Client: The target is a DUF982 domain-containing protein from Shinella: MPTTHWNRKLGILLPGALRPRFIEDIGNAMYVLAELWPVTYGKAYQRALAFCARALEGRGSAVRARLAFIAAAREARVQIVS

The starting nanobody, numbered sequentially, is: EVQLVESGGGLVQPGGSLRLSCAASGYTRSSKLYGWYRQAPGKGREFVAAIGRGKVKYYADSVKGRFTISRDNSKNTVYLQMNSLRAEDTAVYYCAAFNLKRLSKYYWGQGTQVTVSS

Backbone model:
């Protein structure tokens, strides 16, 4: 069953943001990682991009993409708020 | 290196249809994932649809059932068929290509305006 939707949305507070951004689909997660992330390096960052891309291609797991995104947030010290 | 040019935007009444095209040139053979994003005035850019190498298609919940993404590899072109358009679909629509092998970069087009107004 291919899905890019997360059962629970994930809130993050990007550096400099006035309010949290809530993410519940992998397309928006990829946009956040590629365009809004505070860094462009790191093993967890690269894995999150790869897992999100594979899930969008139908070759991965939405659960693994979510976990990889959380790991990238920890690596970059991006606060998770939910 | 990769260039994306969108076309097909315009002014349409609610309930109407438009078909957007995104012509790709450059090193597009290595791009495995294409998508459409949109940005309404005063808002952030948001995901609309994506299509992968295996032609698996994904849509944001807000457009599911109304929009269809497709690609024609012989023409290096990605399409977005938009039906049952609503005022909330008014935005600049951007084509995007993702190439994870070359620095995990998005390549963006310049955008095409879609305006849904009665």
């Amino acid at each position: 069953m291919p899905t890019t939707h997360w059962n629970r949305k994930l809130g993050i507070l990007l550096p400099g943001a006035l309010r949290p951004r809530f993410i519940e689909d992998i397309g928006n997660a990829m946009y956040v990682l590629a365009e809004l992330w505070p860094v462009t390096y790191g093993k967890a960052y690269q894995r999150a991009l790869a897992f999100c891309a594979r899930a969008l291609e139908g070759r991965g797991s939405a659960v693994r993409a979510r976990l990889a995104f959380i790991a990238a947030a920890r690596e970059a010290r991006v606060q998770i708020v939910s | 290196e990769v260039q994306l040019v969108e076309s097909g935007g315009g002014l349409v009444q609610p309930g109407g249809s438009l078909r957007l095209s995104c012509a790709a040139s450059g090193y597009t053979r290595s791009s495995k994932l294409y998508g459409w994003y949109r940005q309404a005035p005063g808002k952030g850019r948001e995901f609309v649809a994506a299509i992968g190498r295996g032609k698996v298609k994904y849509y944001a919940d807000s457009v599911k059932g109304r929009f269809t993404i497709s690609r024609d590899n012989s023409k290096n072109t990605v399409y977005l068929q938009m039906n049952s358009l609503r005022a909330e679909d008014t935005a600049v629509y951007y084509c995007a290509a993702f190439n994870l092998k070359r620095l995990s970069k998005y390549y963006w087009g310049q955008g095409t305006q879609v305006t849904v107004s009665s």

Consultant: All structures and outcomes here are computed predictions and may not reflect real binding.

Client: What do G to Y at position 52 and S to G at position 104 do?

Consultant: Predicted binding is greatly reduced, with no reliable placement on the target. G52 in CDR2 only grazes target E57, and S104 in CDR3 grazes target L49. Tyrosine may be too bulky there, but the substitutions cannot be separated.

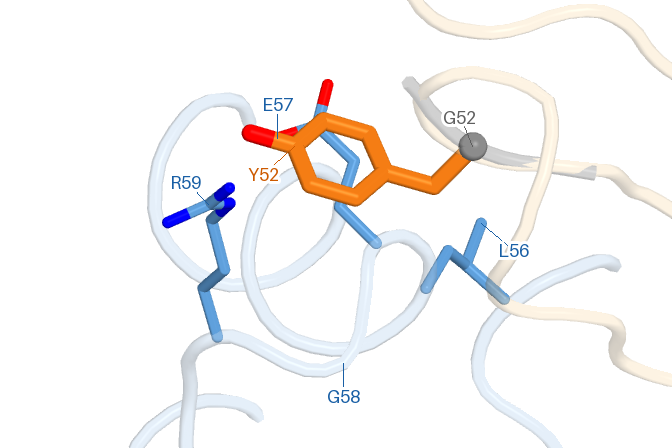
G to Y at position 52, overlaid on the earlier pose near target L56 and E57, with the old side chain gray, the new orange and target residues blue. In every panel, a dashed line is a polar contact in that particular model; a bond that most other predictions lack is treated as absent in the text.

Client: And L to S at position 33, with F to N at position 98?

Consultant: Again predicted binding is sharply reduced, and the pose is uncertain. L33 in CDR1 rests against target M30, A53 and L56, while F98 in CDR3 meets M30. Smaller, polar side chains probably cover this hydrophobic patch poorly.

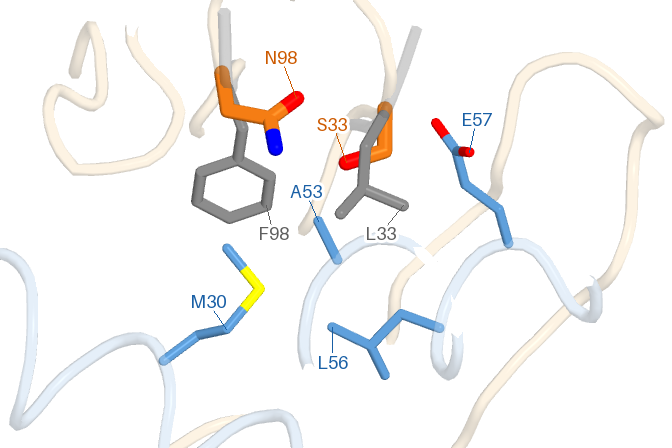
L to S at position 33 and F to N at position 98, overlaid on the earlier pose near target M30, A53 and L56.

Client: What about Y to H at both positions 58 and 106?

Consultant: Predicted binding is greatly improved, making this mutant the running best. H58 keeps tyrosine's hydrogen bond to the target's A55 backbone and adds one to the L56 backbone. H106 trades target M30 and Y31 for a hydrogen bond to E35. Binder R53 also gains a backbone hydrogen bond to target E57, and binder L103 settles against target A50 and A53. The smaller rings may allow a closer fit, though neither earns the credit alone.

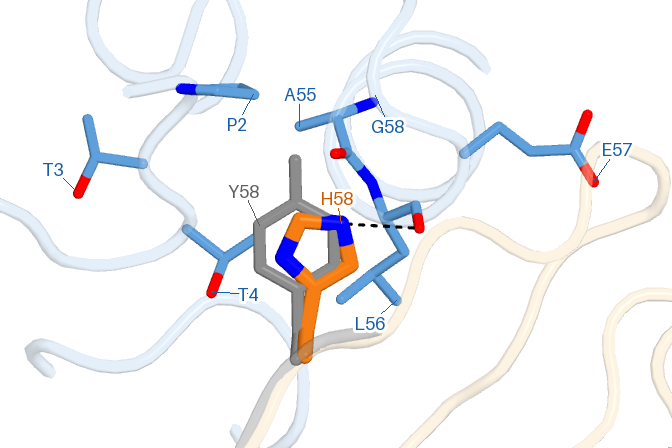
Y to H at position 58, beside target T4, A55 and L56.

Client: Suppose we add A to Q at position 50, L to I at 100 and L to Y at 103?

Consultant: Predicted binding is much reduced, and no dependable pose emerges. Binder A50 skims target L56, L100 meets target E57, and L103 lies across target L49, A50 and A53. Larger side chains at 50 or 103 may crowd that helix.

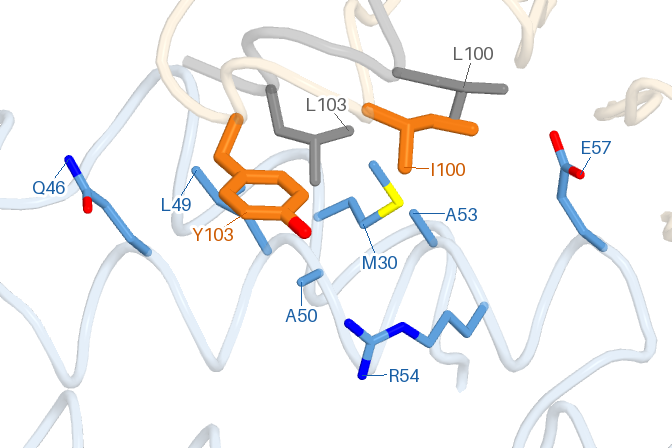
L to Y at position 103 and L to I at position 100, near target L49, A50, A53 and E57.

Client: How about V to I at position 56 and L to G at 103?

Consultant: This mutant has reduced predicted binding. I56 touches target E57 just as valine does, but G103 gives up leucine's hydrophobic contacts and merely brushes target Q46. Binder R53 loses its salt bridge and hydrogen bond to E57, and H106 its bond to target E35. The missing leucine is a plausible cause.

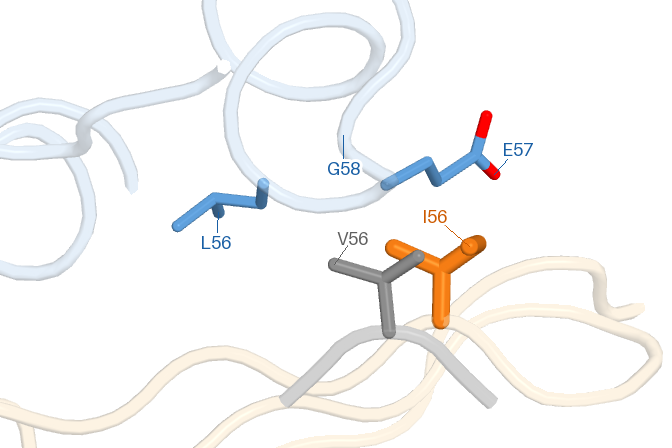
V to I at position 56, beside target L56, E57 and G58.

Client: Y to R at position 59, with L to F at 103?

Consultant: Predicted binding is reduced. Position 59 stays peripheral, grazing target T4 instead of D25. F103 keeps only target L49, and the R53 and H106 hydrogen bonds again disappear. A flat ring may fit the target's alanines less well than leucine.

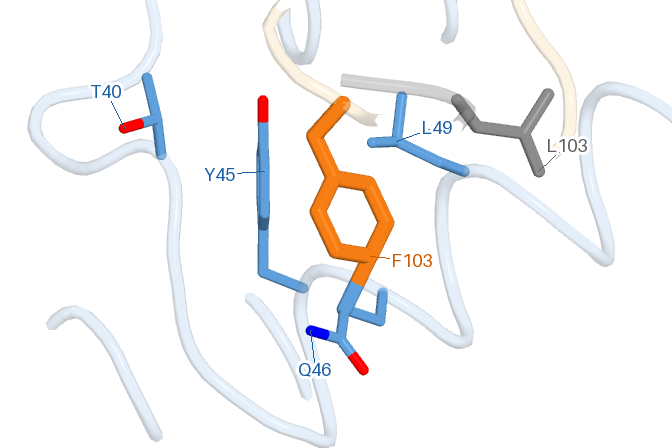
L to F at position 103, with the old binder overlaid on the new pose, near target Q46 and L49.

Client: What follows from K to L at position 32 and G to I at 52?

Consultant: A large reduction in predicted binding. Position 32 has no lasting target contact either way. I52 presses against target L56 and E57, but binder L33 loses target A53, L103 loses target A50, and R53 loses its backbone hydrogen bond. Isoleucine may wedge its neighbors away.

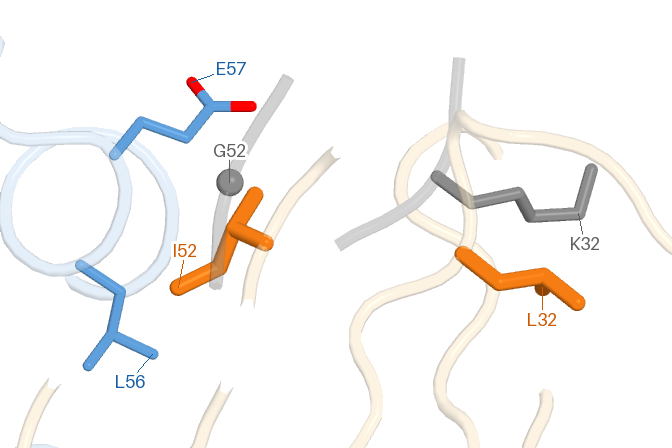
G to I at position 52 and K to L at position 32, with target L56 and E57.

Client: And L to H at position 33, with R to S at 53?

Consultant: Predicted binding is reduced, although both new side chains hydrogen-bond to target E57. H33 leaves target A53 and L56, S53 cannot keep arginine's salt bridge, and H106 loses its bond to target E35. The new bonds apparently do not repay those losses.

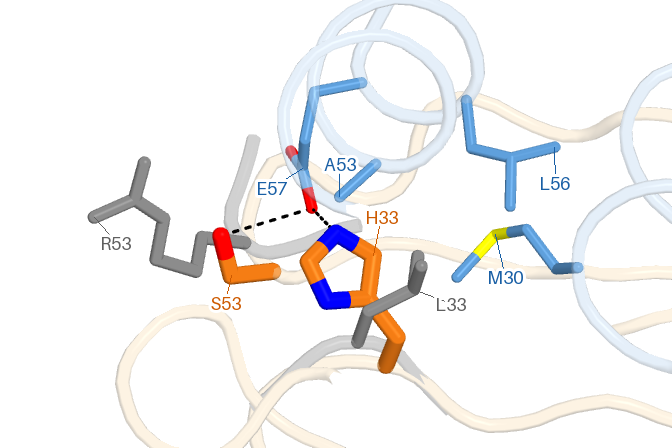
L to H at position 33 and R to S at position 53, near target A53, L56 and E57.

Client: What about R to G at position 53 and F to L at 98?

Consultant: That pair also leaves predicted binding reduced. L98 still meets target M30, but G53 loses hold of target E57, and the H106 bond to target E35 goes. Binder D61 also approaches target E24, where like charges may repel.

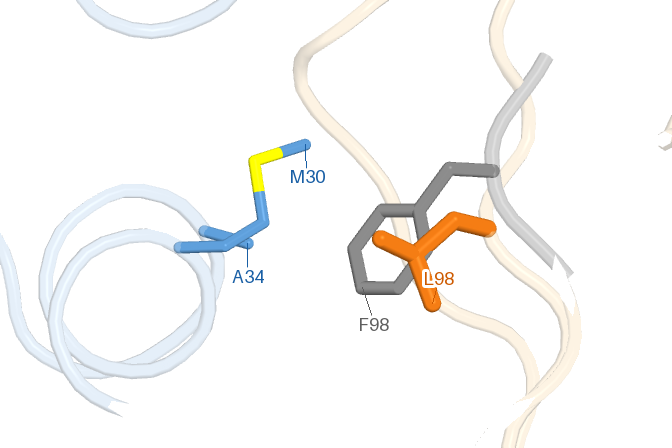
F to L at position 98, beside target M30 and A34.

Client: How do A to K at position 50, Y to L at 59 and L to D at 103 fare?

Consultant: Predicted binding is heavily reduced, with no trustworthy pose. Y59 only skims target D25, while the other substitutions bring charges toward hydrophobic surface, K50 near target L56 and D103 near target L49. Burying either is probably costly.

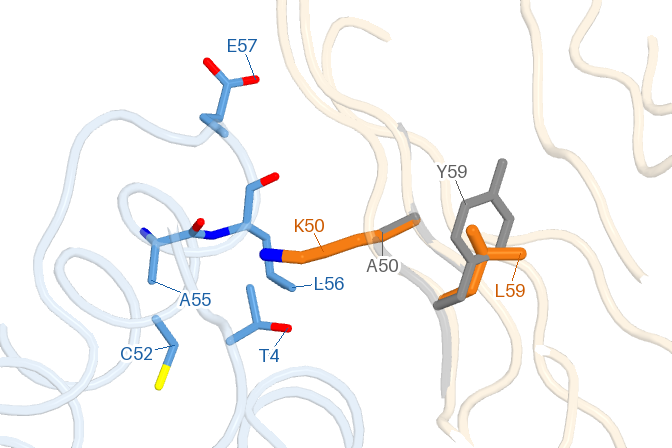
A to K at position 50 and Y to L at position 59, overlaid on the earlier pose near target T4 and L56.

Client: V to L at position 56, F to Y at 98 and L to I at 100?

Consultant: Together they give greatly reduced predicted binding. Binder position 56 shifts from target E57 to G58, Y98 keeps target M30, and I100 loosens its contact with E57. Binder R53 loses both links to E57. Weaker engagement of that glutamate may matter, but no single substitution can be blamed.

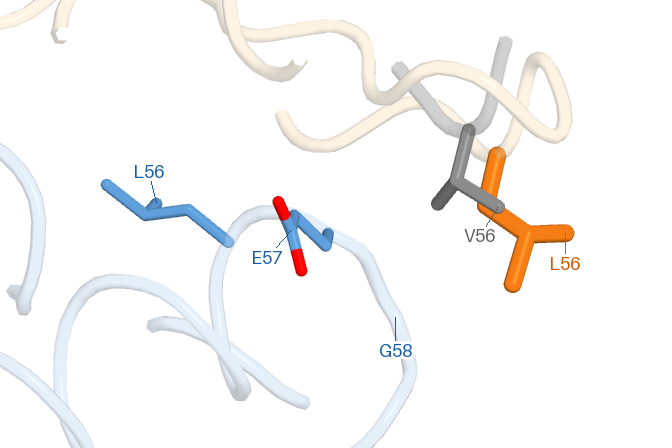
V to L at position 56, beside target L56, E57 and G58.

Client: What happens with K to G at position 55 and H to F at 106?

Consultant: Predicted binding is improved, and this becomes the running best. Position 55 has no persistent target contact before or after. F106 reaches target M30 and Y31, and hydrogen-bonds to E35 through its backbone instead of its side chain. The nonpolar ring plausibly suits that methionine and tyrosine, though G55 could contribute by changing CDR2's shape.

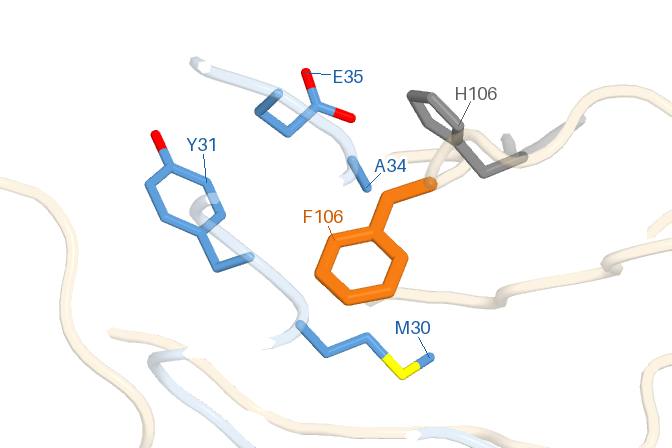
H to F at position 106, beside target M30, Y31, A34 and E35.

Client: And Y to R at position 34, G to T at 52 and V to L at 56?

Consultant: With these, predicted binding is improved, giving a new running best. Position 34 stays off the target, T52 brushes target L56, and the binder's L56 keeps E57 but drops G58. Binder R45 gains a backbone hydrogen bond to target R21, F98 gains target A34, and L100 gains target A53, while L33 loses target M30 and L56. These contacts do not clearly explain the gain, but leucine at 56 is evidently tolerated in this setting.

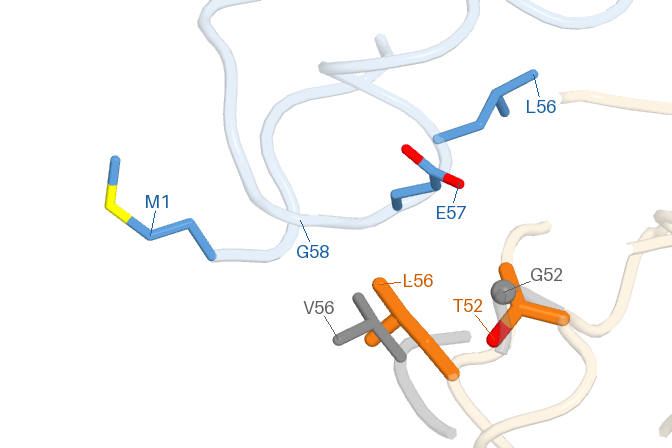
V to L at position 56 and G to T at position 52, near target L56, E57 and G58.

Client: What about L to W at position 100 and F to I at 106?

Consultant: The result is reduced predicted binding. W100 adds target M30 and a hydrogen bond to E57, but I106 retains only target A34, losing M30, Y31 and E35. Isoleucine probably cannot span the helix face as a ring does.

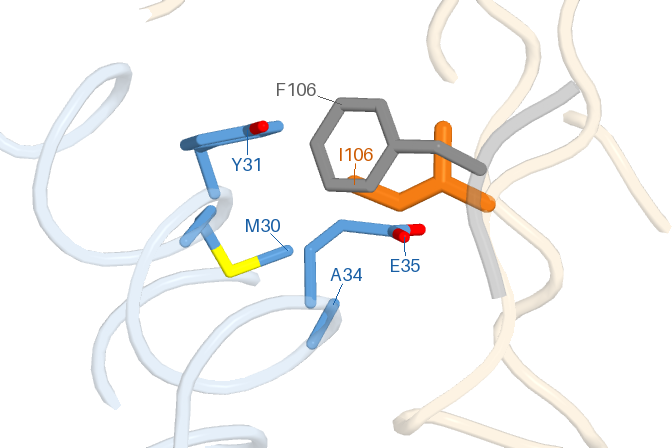
F to I at position 106, beside target M30, Y31, A34 and E35.

Client: F to V at position 98, with F to K at 106?

Consultant: Predicted binding is steeply reduced, and the binder has no convincing placement. Both phenylalanines cover target M30 and A34. A short valine and a charged lysine likely leave that patch poorly covered, even with target E35 nearby.

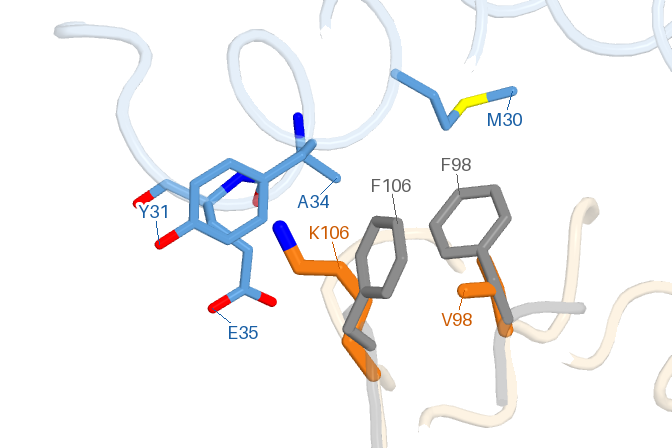
F to K at position 106 and F to V at position 98, overlaid on the earlier pose near target M30, A34 and E35.

Client: And H to K at position 58, F to I at 98 and L to G at 103?

Consultant: Here predicted binding is greatly reduced. K58 keeps target T4 but loses target L56 and its backbone hydrogen bond. I98 hardly reaches target M30, G103 only grazes the target's helix, and F106 lets go of target E35. Several anchors seem to weaken together.

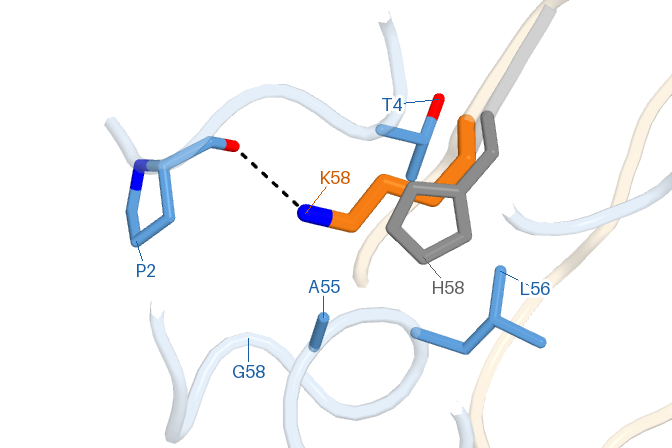
H to K at position 58, near target T4, A55 and L56.

Client: Which design is best overall?

Consultant: The one carrying R34, T52, G55, L56, H58 and F106, whose predicted binding is greatly improved over the start: EVQLVESGGGLVQPGGSLRLSCAASGYTRSSKLRGWYRQAPGKGREFVAAITRGGLKHYADSVKGRFTISRDNSKNTVYLQMNSLRAEDTAVYYCAAFNLKRLSKFYWGQGTQVTVSS

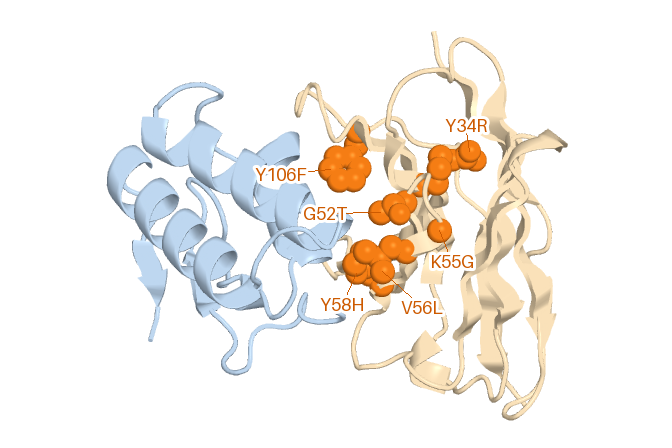
The final complex, with the target pale blue, the binder pale orange and side chains that differ from the start as orange spheres.

Client: What does this target want from a binder?

Consultant: The predictions favor aromatic cover for the helix bearing target M30, Y31, A34 and E35, from phenylalanines at binder positions 98 and 106 and framework W108. Framework Y37, R45 and F47, never varied, hold target R21, G27, N28 and Y31. Along the other helix, the predictions favor leucines at 100 and 103 against target L49, A50, A53 and E57, and histidine at 58 bonding to the target's L56 backbone.

They also favor keeping L33, R53 and a small residue at 50, with glycine or threonine at 52. They disfavor charges against the hydrophobic patches, bulk at 52 and loss of the rings at 98 and 106. Because the substitutions all come in groups, each single-position preference remains an inference.